Biochemist: What are the two sequences?

Structural biologist: The target is V-type ATP synthase subunit E from Arthrobacter, possibly just one domain: MTRLPQGAEAALEPVRLALRQDAETAAARSEAEARQQAADLLGRAQAEADTIHRTAQREGEEAARAEAAASSARARRQARRTVLAEQEHLRTLLAEQVQEQVREVRRDPRYPQILQRLTAQADRVLGPMASVTESHKGGVIGTAGKRRLDLSLSTLAEQALEDSAGEVQRLWHNA

The starting minibinder is: SSEALKAGLREIAEEVQKQFEEEVEEEEEDEDDDDDDEEEEEREALRRIRLLRLFAKPIVKFIIEHLIDNLAA

In silico complex, binder last:
């Protein structure tokens, strides 16, 4: 292998330096581009992860609110059913108490007088062609053609209870 | 007469109201702060119904006695 003349090697030194500097610049550029590409990739991955997290959090919050609303609605329907059931039990109890108290009325010494007055009332309302009979549980029932008048003690007592219910409830609520 | 009926019912209602207020005071020590107006109404309705059940017999007896007095008069 033939070496170049000594003066020729000295003349090539600036060329070798320039080539080395060019190679070092190209390497630095390549490294900077690689770092930028890695940073961009990590940035996009982080943004995607943040989006997935925020979406999952929002969806979880909406689902929790929907379940709480559904649970509250079920509780209110159950409470309403309980109130309606207890109102029906009370109505049944009151009807039973009315029948119990009405049974005692026929044993009242004034019952013949009451029966006479109810018969007279039925005659006044229905007219002279009325058929008026004593009800099984006390009081009278009158009929005249298609017309019927129920003055039985059970009916009168239930009406008296209904007439008084608003007053009891009003006094109760306002006292 | 109607005034006598109202006076008697008022006395019964006053006793029932006294019992109602005693029960409300006891429950307020245990109440949840998250109760809404609708839950409070339902609770009061149930309390009122329960108290009316305790007084059902005297209320009906009083009403029937008044009816009989009016029918006999």
């Amino acid at each position: 292998m033939t070496r170049l003349p000594q003066g020729a090697e000295a003349a090539l030194e600036p060329v070798r330096l320039a080539l080395r500097q060019d190679a070092e610049t190209a390497a630095a550029r390549s490294e900077a581009e690689a770092r930028q590409q890695a940073a961009d990739l990590l940035g996009r991955a982080q943004a995607e992860a943040d989006t997935i997290h925020r979406t999952a959090q929002r969806e979880g919050e909406e689902a929790a609110r929907a379940e709480a609303a559904a649970s509250s609605a079920r509780a209110r329907r159950q409470a309403r059913r309980t109130v309606l059931a207890e109102q029906e039990h009370l109505r049944t109890l009151l009807a039973e108490q009315v029948q119990e108290q009405v049974r005692e009325v026929r044993r009242d010494p004034r019952y013949p007088q009451i029966l006479q007055r109810l018969t007279a009332q039925a005659d006044r309302v229905l007219g002279p062609m009325a058929s008026v009979t004593e009800s099984h549980k006390g009081g009278v029932i009158g009929t005249a053609g298609k017309r019927r008048l129920d003055l039985s003690l059970s009916t009168l007592a239930e009406q008296a209870l209904e007439d008084s219910a608003g007053e009891v409830q009003r006094l109760w609520h306002n006292a | 007469s109607s005034e006598a009926l109202k006076a008697g019912l008022r006395e019964i209602a006053e006793e029932v109201q006294k019992q109602f207020e005693e029960e409300v005071e006891e429950e307020e020590e245990d109440e949840d702060d998250d109760d809404d107006d609708e839950e409070e109404e339902e609770r009061e309705a149930l309390r009122r119904i329960r108290l009316l059940r305790l007084f059902a017999k005297p209320i009906v007896k009083f009403i029937i006695e008044h009816l009989i007095d009016n029918l006999a008069a």

Biochemist: Where does it sit?

Structural biologist: Its long second helix lies along the target's helices, from Arg76 past Leu90 and Val98 to Ile114. Its first helix meets the target near Val168 and Leu171. All structures and binding outcomes here are computed, not measured.

Biochemist: Binder Glu65, in the second helix, has no steady target contact. What is the net effect of E65P?

Structural biologist: A predicted loss in binding. Proline makes no contact either, but the binder shifts, losing its Glu38 salt bridge to target Arg76. Proline lacks a backbone NH and probably distorts the helix.

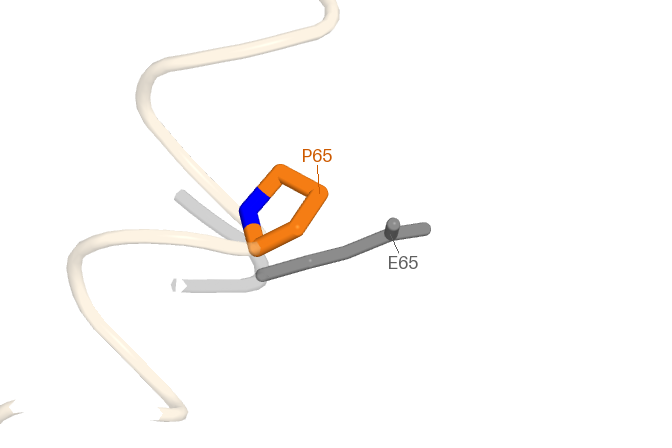
E65P, with no target residue near enough to draw; close-ups show old side chains in gray, new ones in orange and target residues in blue. These views use one predicted model apiece and draw its polar contacts as dashes; only those that persist from model to model count as bonds in the text.

Biochemist: Binder Gln17 touches target Ala175, Glu21 has no steady partner, and Leu71 meets target Ile114. Which way does Q17H+E21Q+L71I move binding?

Structural biologist: Downward, in the prediction. His17 keeps Ala175, Gln21 stays free, and Ile71 adds target Leu118, but binder Ala72 loses target Arg110 and the Arg76 salt bridge goes. No single mutation can be blamed.

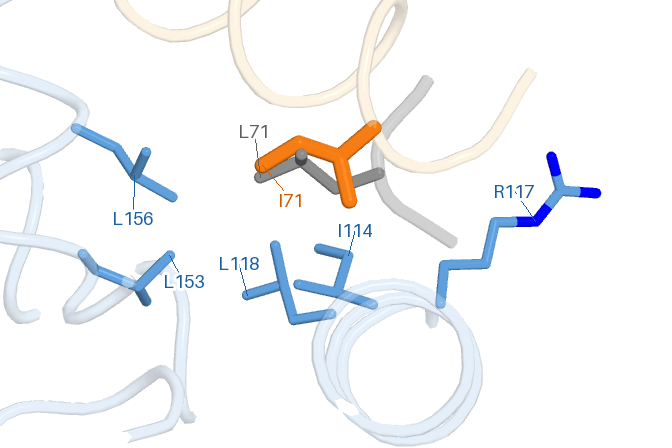
L71I beside target Ile114, Leu118 and Leu156.

Biochemist: Binder Ile49 rests on target Glu86, Gln87 and Leu90, Leu71 on Ile114, and Ala72 on Arg110. Does I49H+L71W+A72R damage binding?

Structural biologist: It does; predicted binding suffers badly, and no reliable pose emerges. Polar histidine, bulky tryptophan or an arginine facing the target's own arginines could each be responsible.

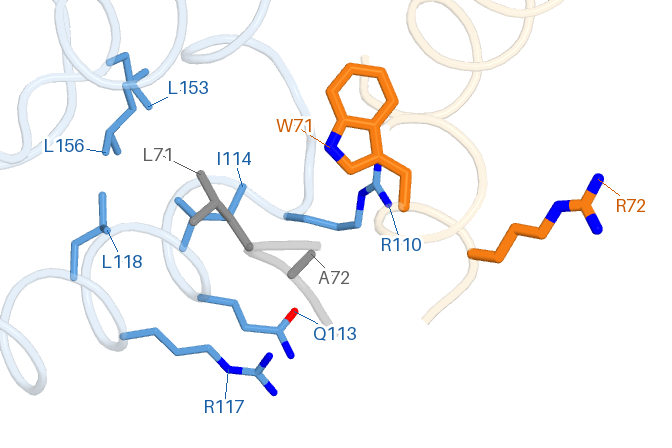
L71W+A72R laid onto the starting pose, near target Arg110, Ile114 and Arg117.

Biochemist: Binder Ile64 contacts target Gln101 and Ala157, Ala72 touches Arg110, and Ala73 hydrogen-bonds to Arg117 through the backbone. What does I64V+A72L+A73S do overall?

Structural biologist: It brings a predicted gain and becomes the current lead. Val64 keeps only Gln101, and Ser73 retains the backbone bond. Leu72 spreads across target Arg110, Gln113 and Ile114, with a backbone bond to Arg117. Binder Glu65 now pairs with Arg110, while Leu71 moves to target Leu118. Leucine's greater nonpolar coverage may help, though its contribution isn't isolated.

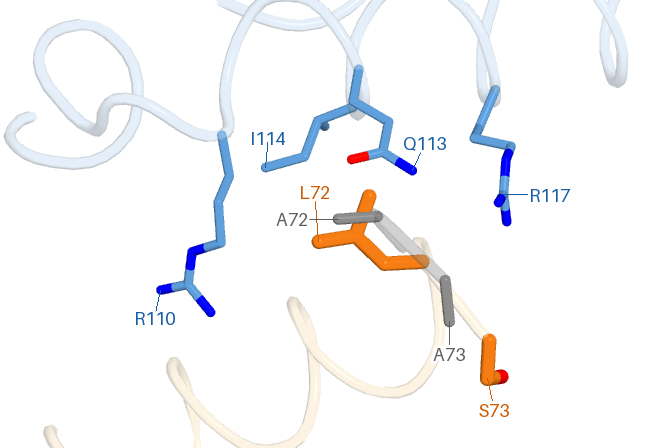
A72L+A73S with target Arg110, Gln113, Ile114 and Arg117.

Biochemist: Binder Glu39 grazes target Ser72, Ile63 contacts Ala160, Leu161 and Ser164, and Val64 meets Gln101. Where does E39D+I63T+V64A take binding?

Structural biologist: Sharply downward, as modelled. Asp39 has no steady partner, Thr63 keeps only Ala160, Ala64 still touches Gln101, and the binder shifts. Shrinking neighbouring hydrophobic side chains plausibly leaves the interface underfilled.

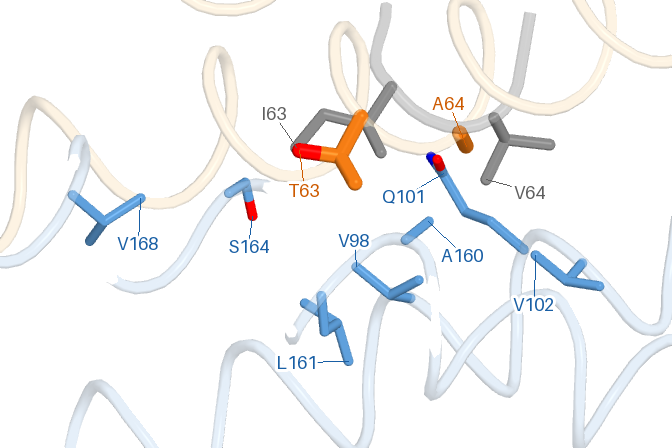
I63T+V64A among target Val98, Gln101, Ala160, Leu161 and Ser164.

Biochemist: Binder Leu46 lies against target Thr82, Val83 and Glu86. Is changing it along with Glu39 and Val64, in E39D+L46S+V64Q, harmful?

Structural biologist: Yes, predicted binding falls steeply. Gln64 hydrogen-bonds to the backbone of target Gln101, but Asp39 and Ser46 make no steady contacts. The pose shifts, and binder Ile49 loses target Gln87 and Leu90. The new bond probably cannot repay the lost nonpolar packing.

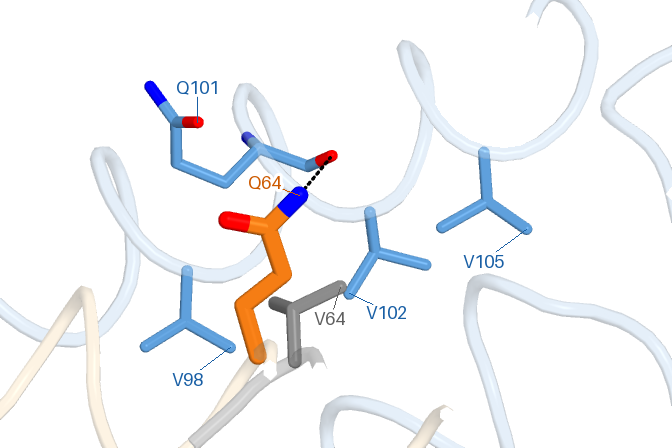
V64Q beside target Val98, Gln101, Val102 and Val105.

Biochemist: Binder Lys6, in the first helix, touches target Glu167. What is the net result of K6R?

Structural biologist: Essentially no predicted change, so the current lead stays. Arginine adds a salt bridge to Glu167, but lysine already supplies a positive charge there, which may explain the tie.

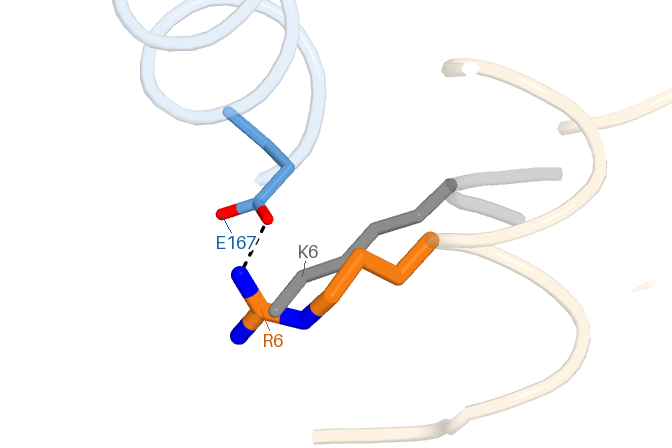
K6R next to target Glu167.

Biochemist: Binder Ala45 contacts target Val83, Lys61 meets Gln101, and Ile68 sits against Val105 and Ile114. In which direction does A45S+K61Q+I68P send binding?

Structural biologist: Far downward in the prediction, with no dependable placement. Proline is my main suspect, since it removes a hydrophobic side chain and can break the helix, but the other mutations may contribute.

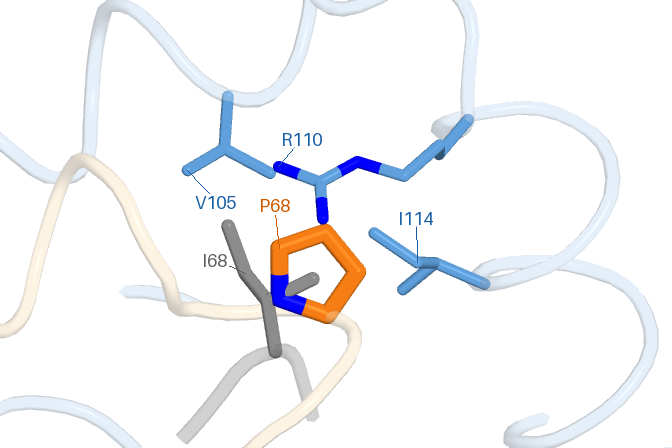
I68P laid onto the current lead's pose, near target Val105, Arg110 and Ile114.

Biochemist: Binder Ser2 has no lasting target contact. Does S2A hurt?

Structural biologist: It doesn't; computed binding is stable. Alanine makes no contact either, so this position seems to matter little. The mutation isn't kept.

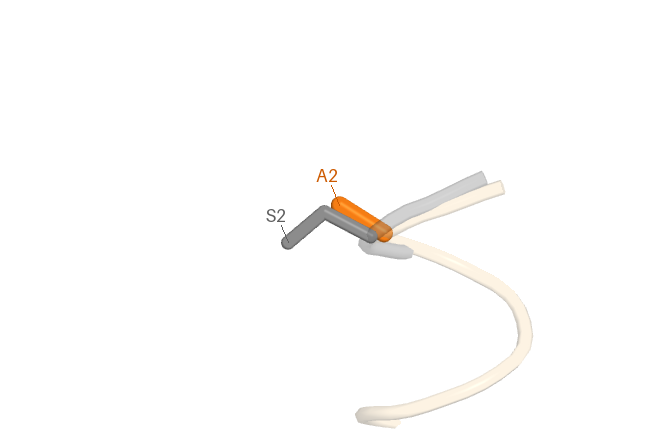
S2A, with no target residue close enough to draw.

Biochemist: In the current lead, binder Gln17 is free, Glu38 touches target Arg76, and Leu71 contacts Leu118 and bonds to Arg117 through the backbone. What is the balance for Q17K+E38D+L71K?

Structural biologist: A large predicted loss. Lys17 brushes target Asn174, and Asp38 trades Arg76 for Ala75. Lys71 contacts Leu118 and Leu156 and hydrogen-bonds to Gln121, but loses the Arg117 bond. A charge among those leucines may be costly, although it isn't tested alone.

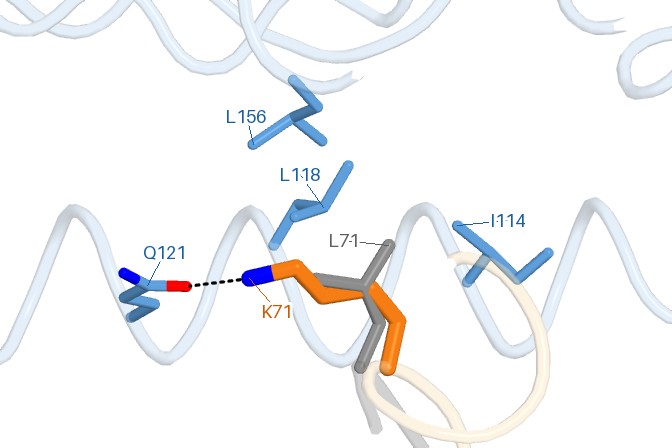
L71K with target Ile114, Leu118, Gln121 and Leu156.

Biochemist: Binder Glu42 rests on target Ala79. Does E42R move binding either way?

Structural biologist: Predicted binding stays about where it is, and so does the current lead. Arginine also rests on Ala79, suggesting that the side chain's aliphatic stem matters more than its charge.

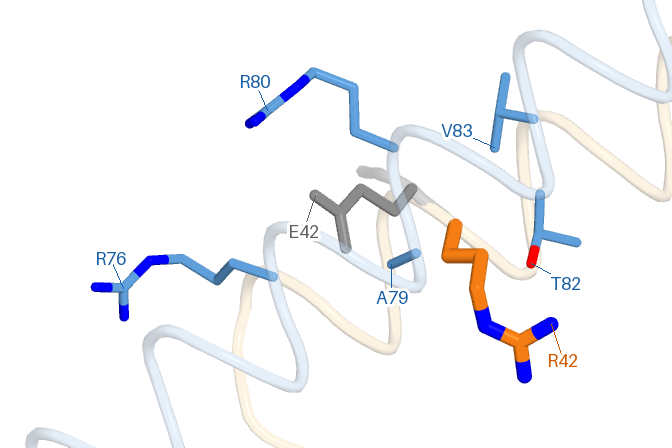
E42R near target Arg76, Ala79 and Arg80.

Biochemist: Besides that Glu42 contact, binder Arg53 lies on target Leu93, and Glu65 pairs with Arg110. Does E42S+R53Q+E65K impair binding?

Structural biologist: It does, by prediction. Ser42 and Lys65 have no steady partners, Gln53 switches to target Leu90, and the pose shifts. Reversing the charge facing Arg110 removes a salt bridge, which may account for part of the loss.

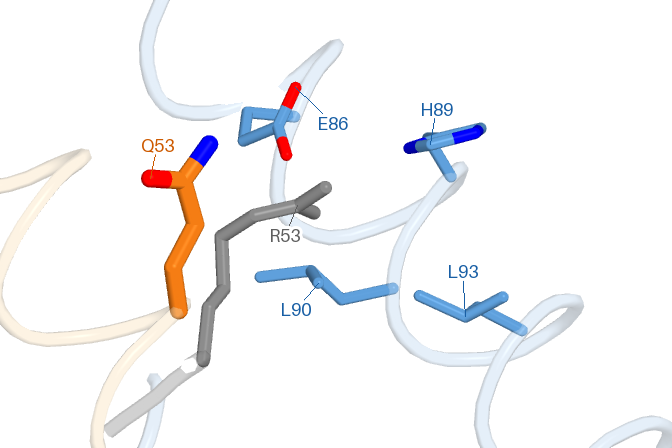
R53Q beside target Glu86, Leu90 and Leu93.

Biochemist: What is the net effect of replacing only that Arg53, with R53N?

Structural biologist: A predicted loss. Asn53 touches target Leu90 and Leu93, but binder Ile49 loses Leu90. Arginine's long stem and positive charge near target Glu86 may suit this spot better than a neutral amide, which would fit the glutamine variant too.

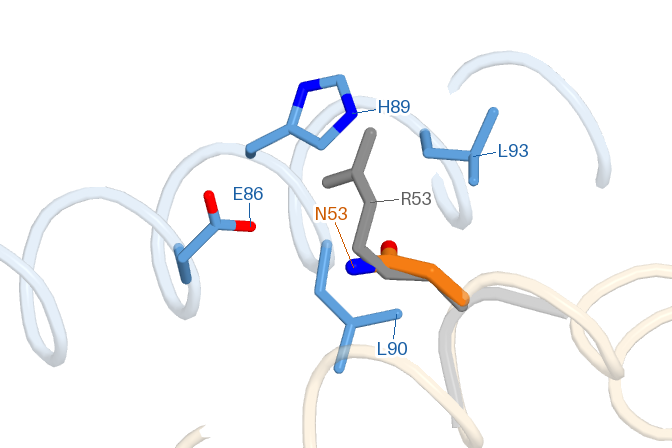
R53N beside target Glu86, Leu90 and Leu93.

Biochemist: Binder Ala13, in the first helix, contacts target Leu171. Which way does A13I push binding?

Structural biologist: Downward, according to the prediction. Isoleucine reaches target Val168 and Trp172 as well as Leu171, so the contacts don't explain the loss. Perhaps the branched side chain fits awkwardly or favors the helix less.

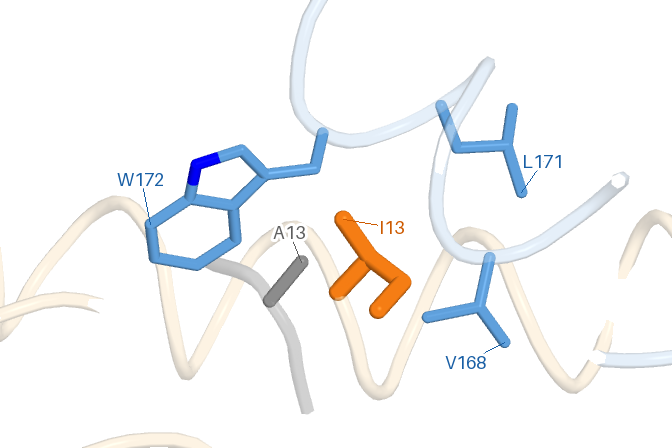
A13I against target Val168, Leu171 and Trp172.

Biochemist: Binder Ala56, in the second helix, touches target Leu93. Does A56F damage binding?

Structural biologist: It doesn't; predicted binding improves, making this the current lead. Phe56 contacts target Leu90, Leu93, Leu94 and Gln97, so the ring probably covers a hydrophobic patch that alanine leaves open. The binder shifts, bringing its Leu5 onto target Asp163 and Ser164. Binder Leu46 loses Thr82, Val83 and Glu86, so those contacts are apparently dispensable in this pose.

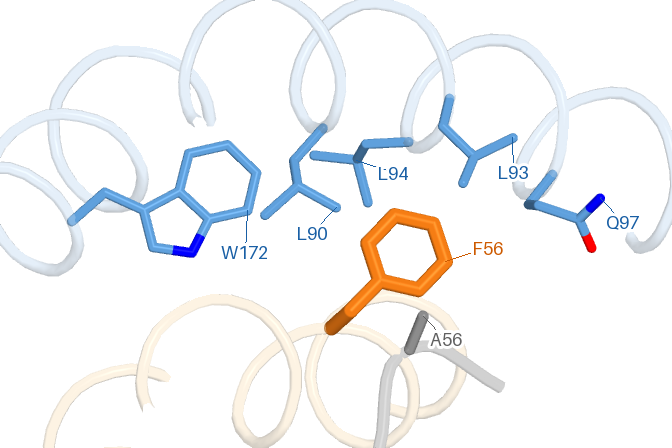
A56F among target Leu90, Leu93, Leu94 and Gln97.

Biochemist: Binder Lys6 still touches target Glu167. What does K6R amount to in this background?

Structural biologist: No net effect is predicted, and lysine stays. Arginine touches Glu167, this time without a salt bridge, and binder Ile63 loses target Leu94. The two basic residues again seem interchangeable.

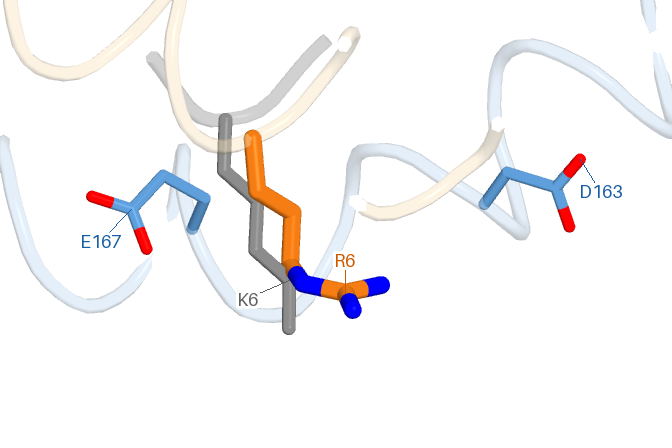
K6R near target Asp163 and Glu167.

Biochemist: Binder Leu54, in the second helix, has no steady partner on the target. Where does L54N move binding?

Structural biologist: Nowhere appreciable in the prediction, so it isn't adopted. Asparagine makes no contact either, and binder Arg10 stops packing against target Glu167 at no evident cost. Position 54 probably faces away from the interface.

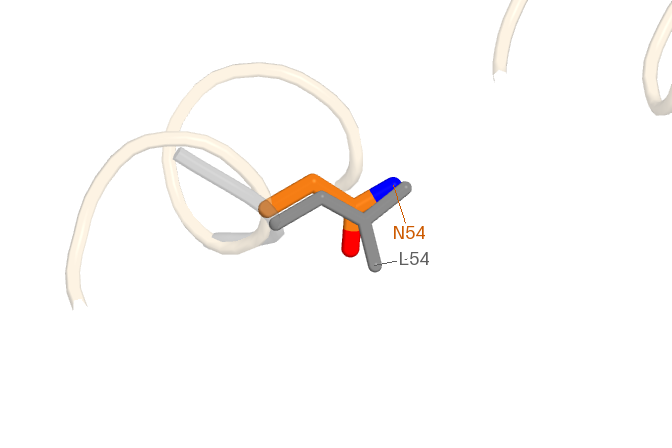
L54N, with no target residue within drawing range.

Biochemist: Which design comes out best overall?

Structural biologist: The one carrying A56F+I64V+A72L+A73S, predicted to bind better than the start, with a confidently modelled interface: SSEALKAGLREIAEEVQKQFEEEVEEEEEDEDDDDDDEEEEEREALRRIRLLRLFFKPIVKFIVEHLIDNLLS

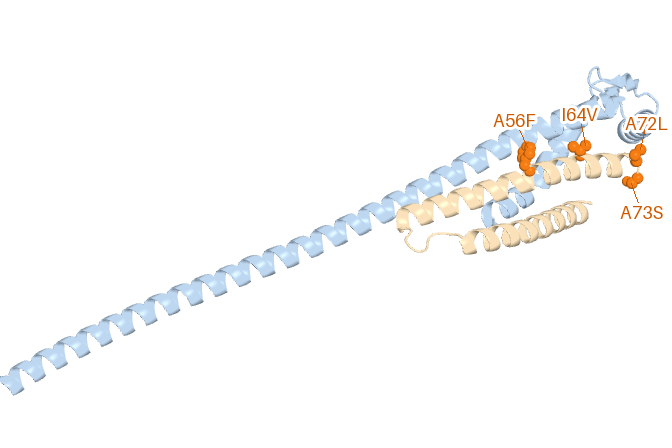
The final complex, with the target pale blue, the binder pale orange and side chains that differ from the start as orange spheres.

Biochemist: So what does this target want from a binder?

Structural biologist: The predictions favor an unbroken helix with a hydrophobic face. The clearest evidence is for phenylalanine at binder position 56, over target Leu90, Leu93 and Leu94. Binder Ile49 covers target Val83, while Val60, Ile63, Val64, Leu67 and Ile68 follow the surface from Leu94 to Val105. Leu71 and Leu72 cover target Ile114, and the binder's end makes backbone bonds to Arg117. Support for these other positions comes from contacts or combined mutations.

The predictions also favor arginine at binder position 53, near target Glu86, alanine over isoleucine at 13, and either basic residue at 6. Positions 2, 42 and 54 tolerate the single mutations tried. The computed results argue against proline in the long helix, against smaller polar or charged replacements on its hydrophobic face, and against assuming that an added contact improves predicted binding.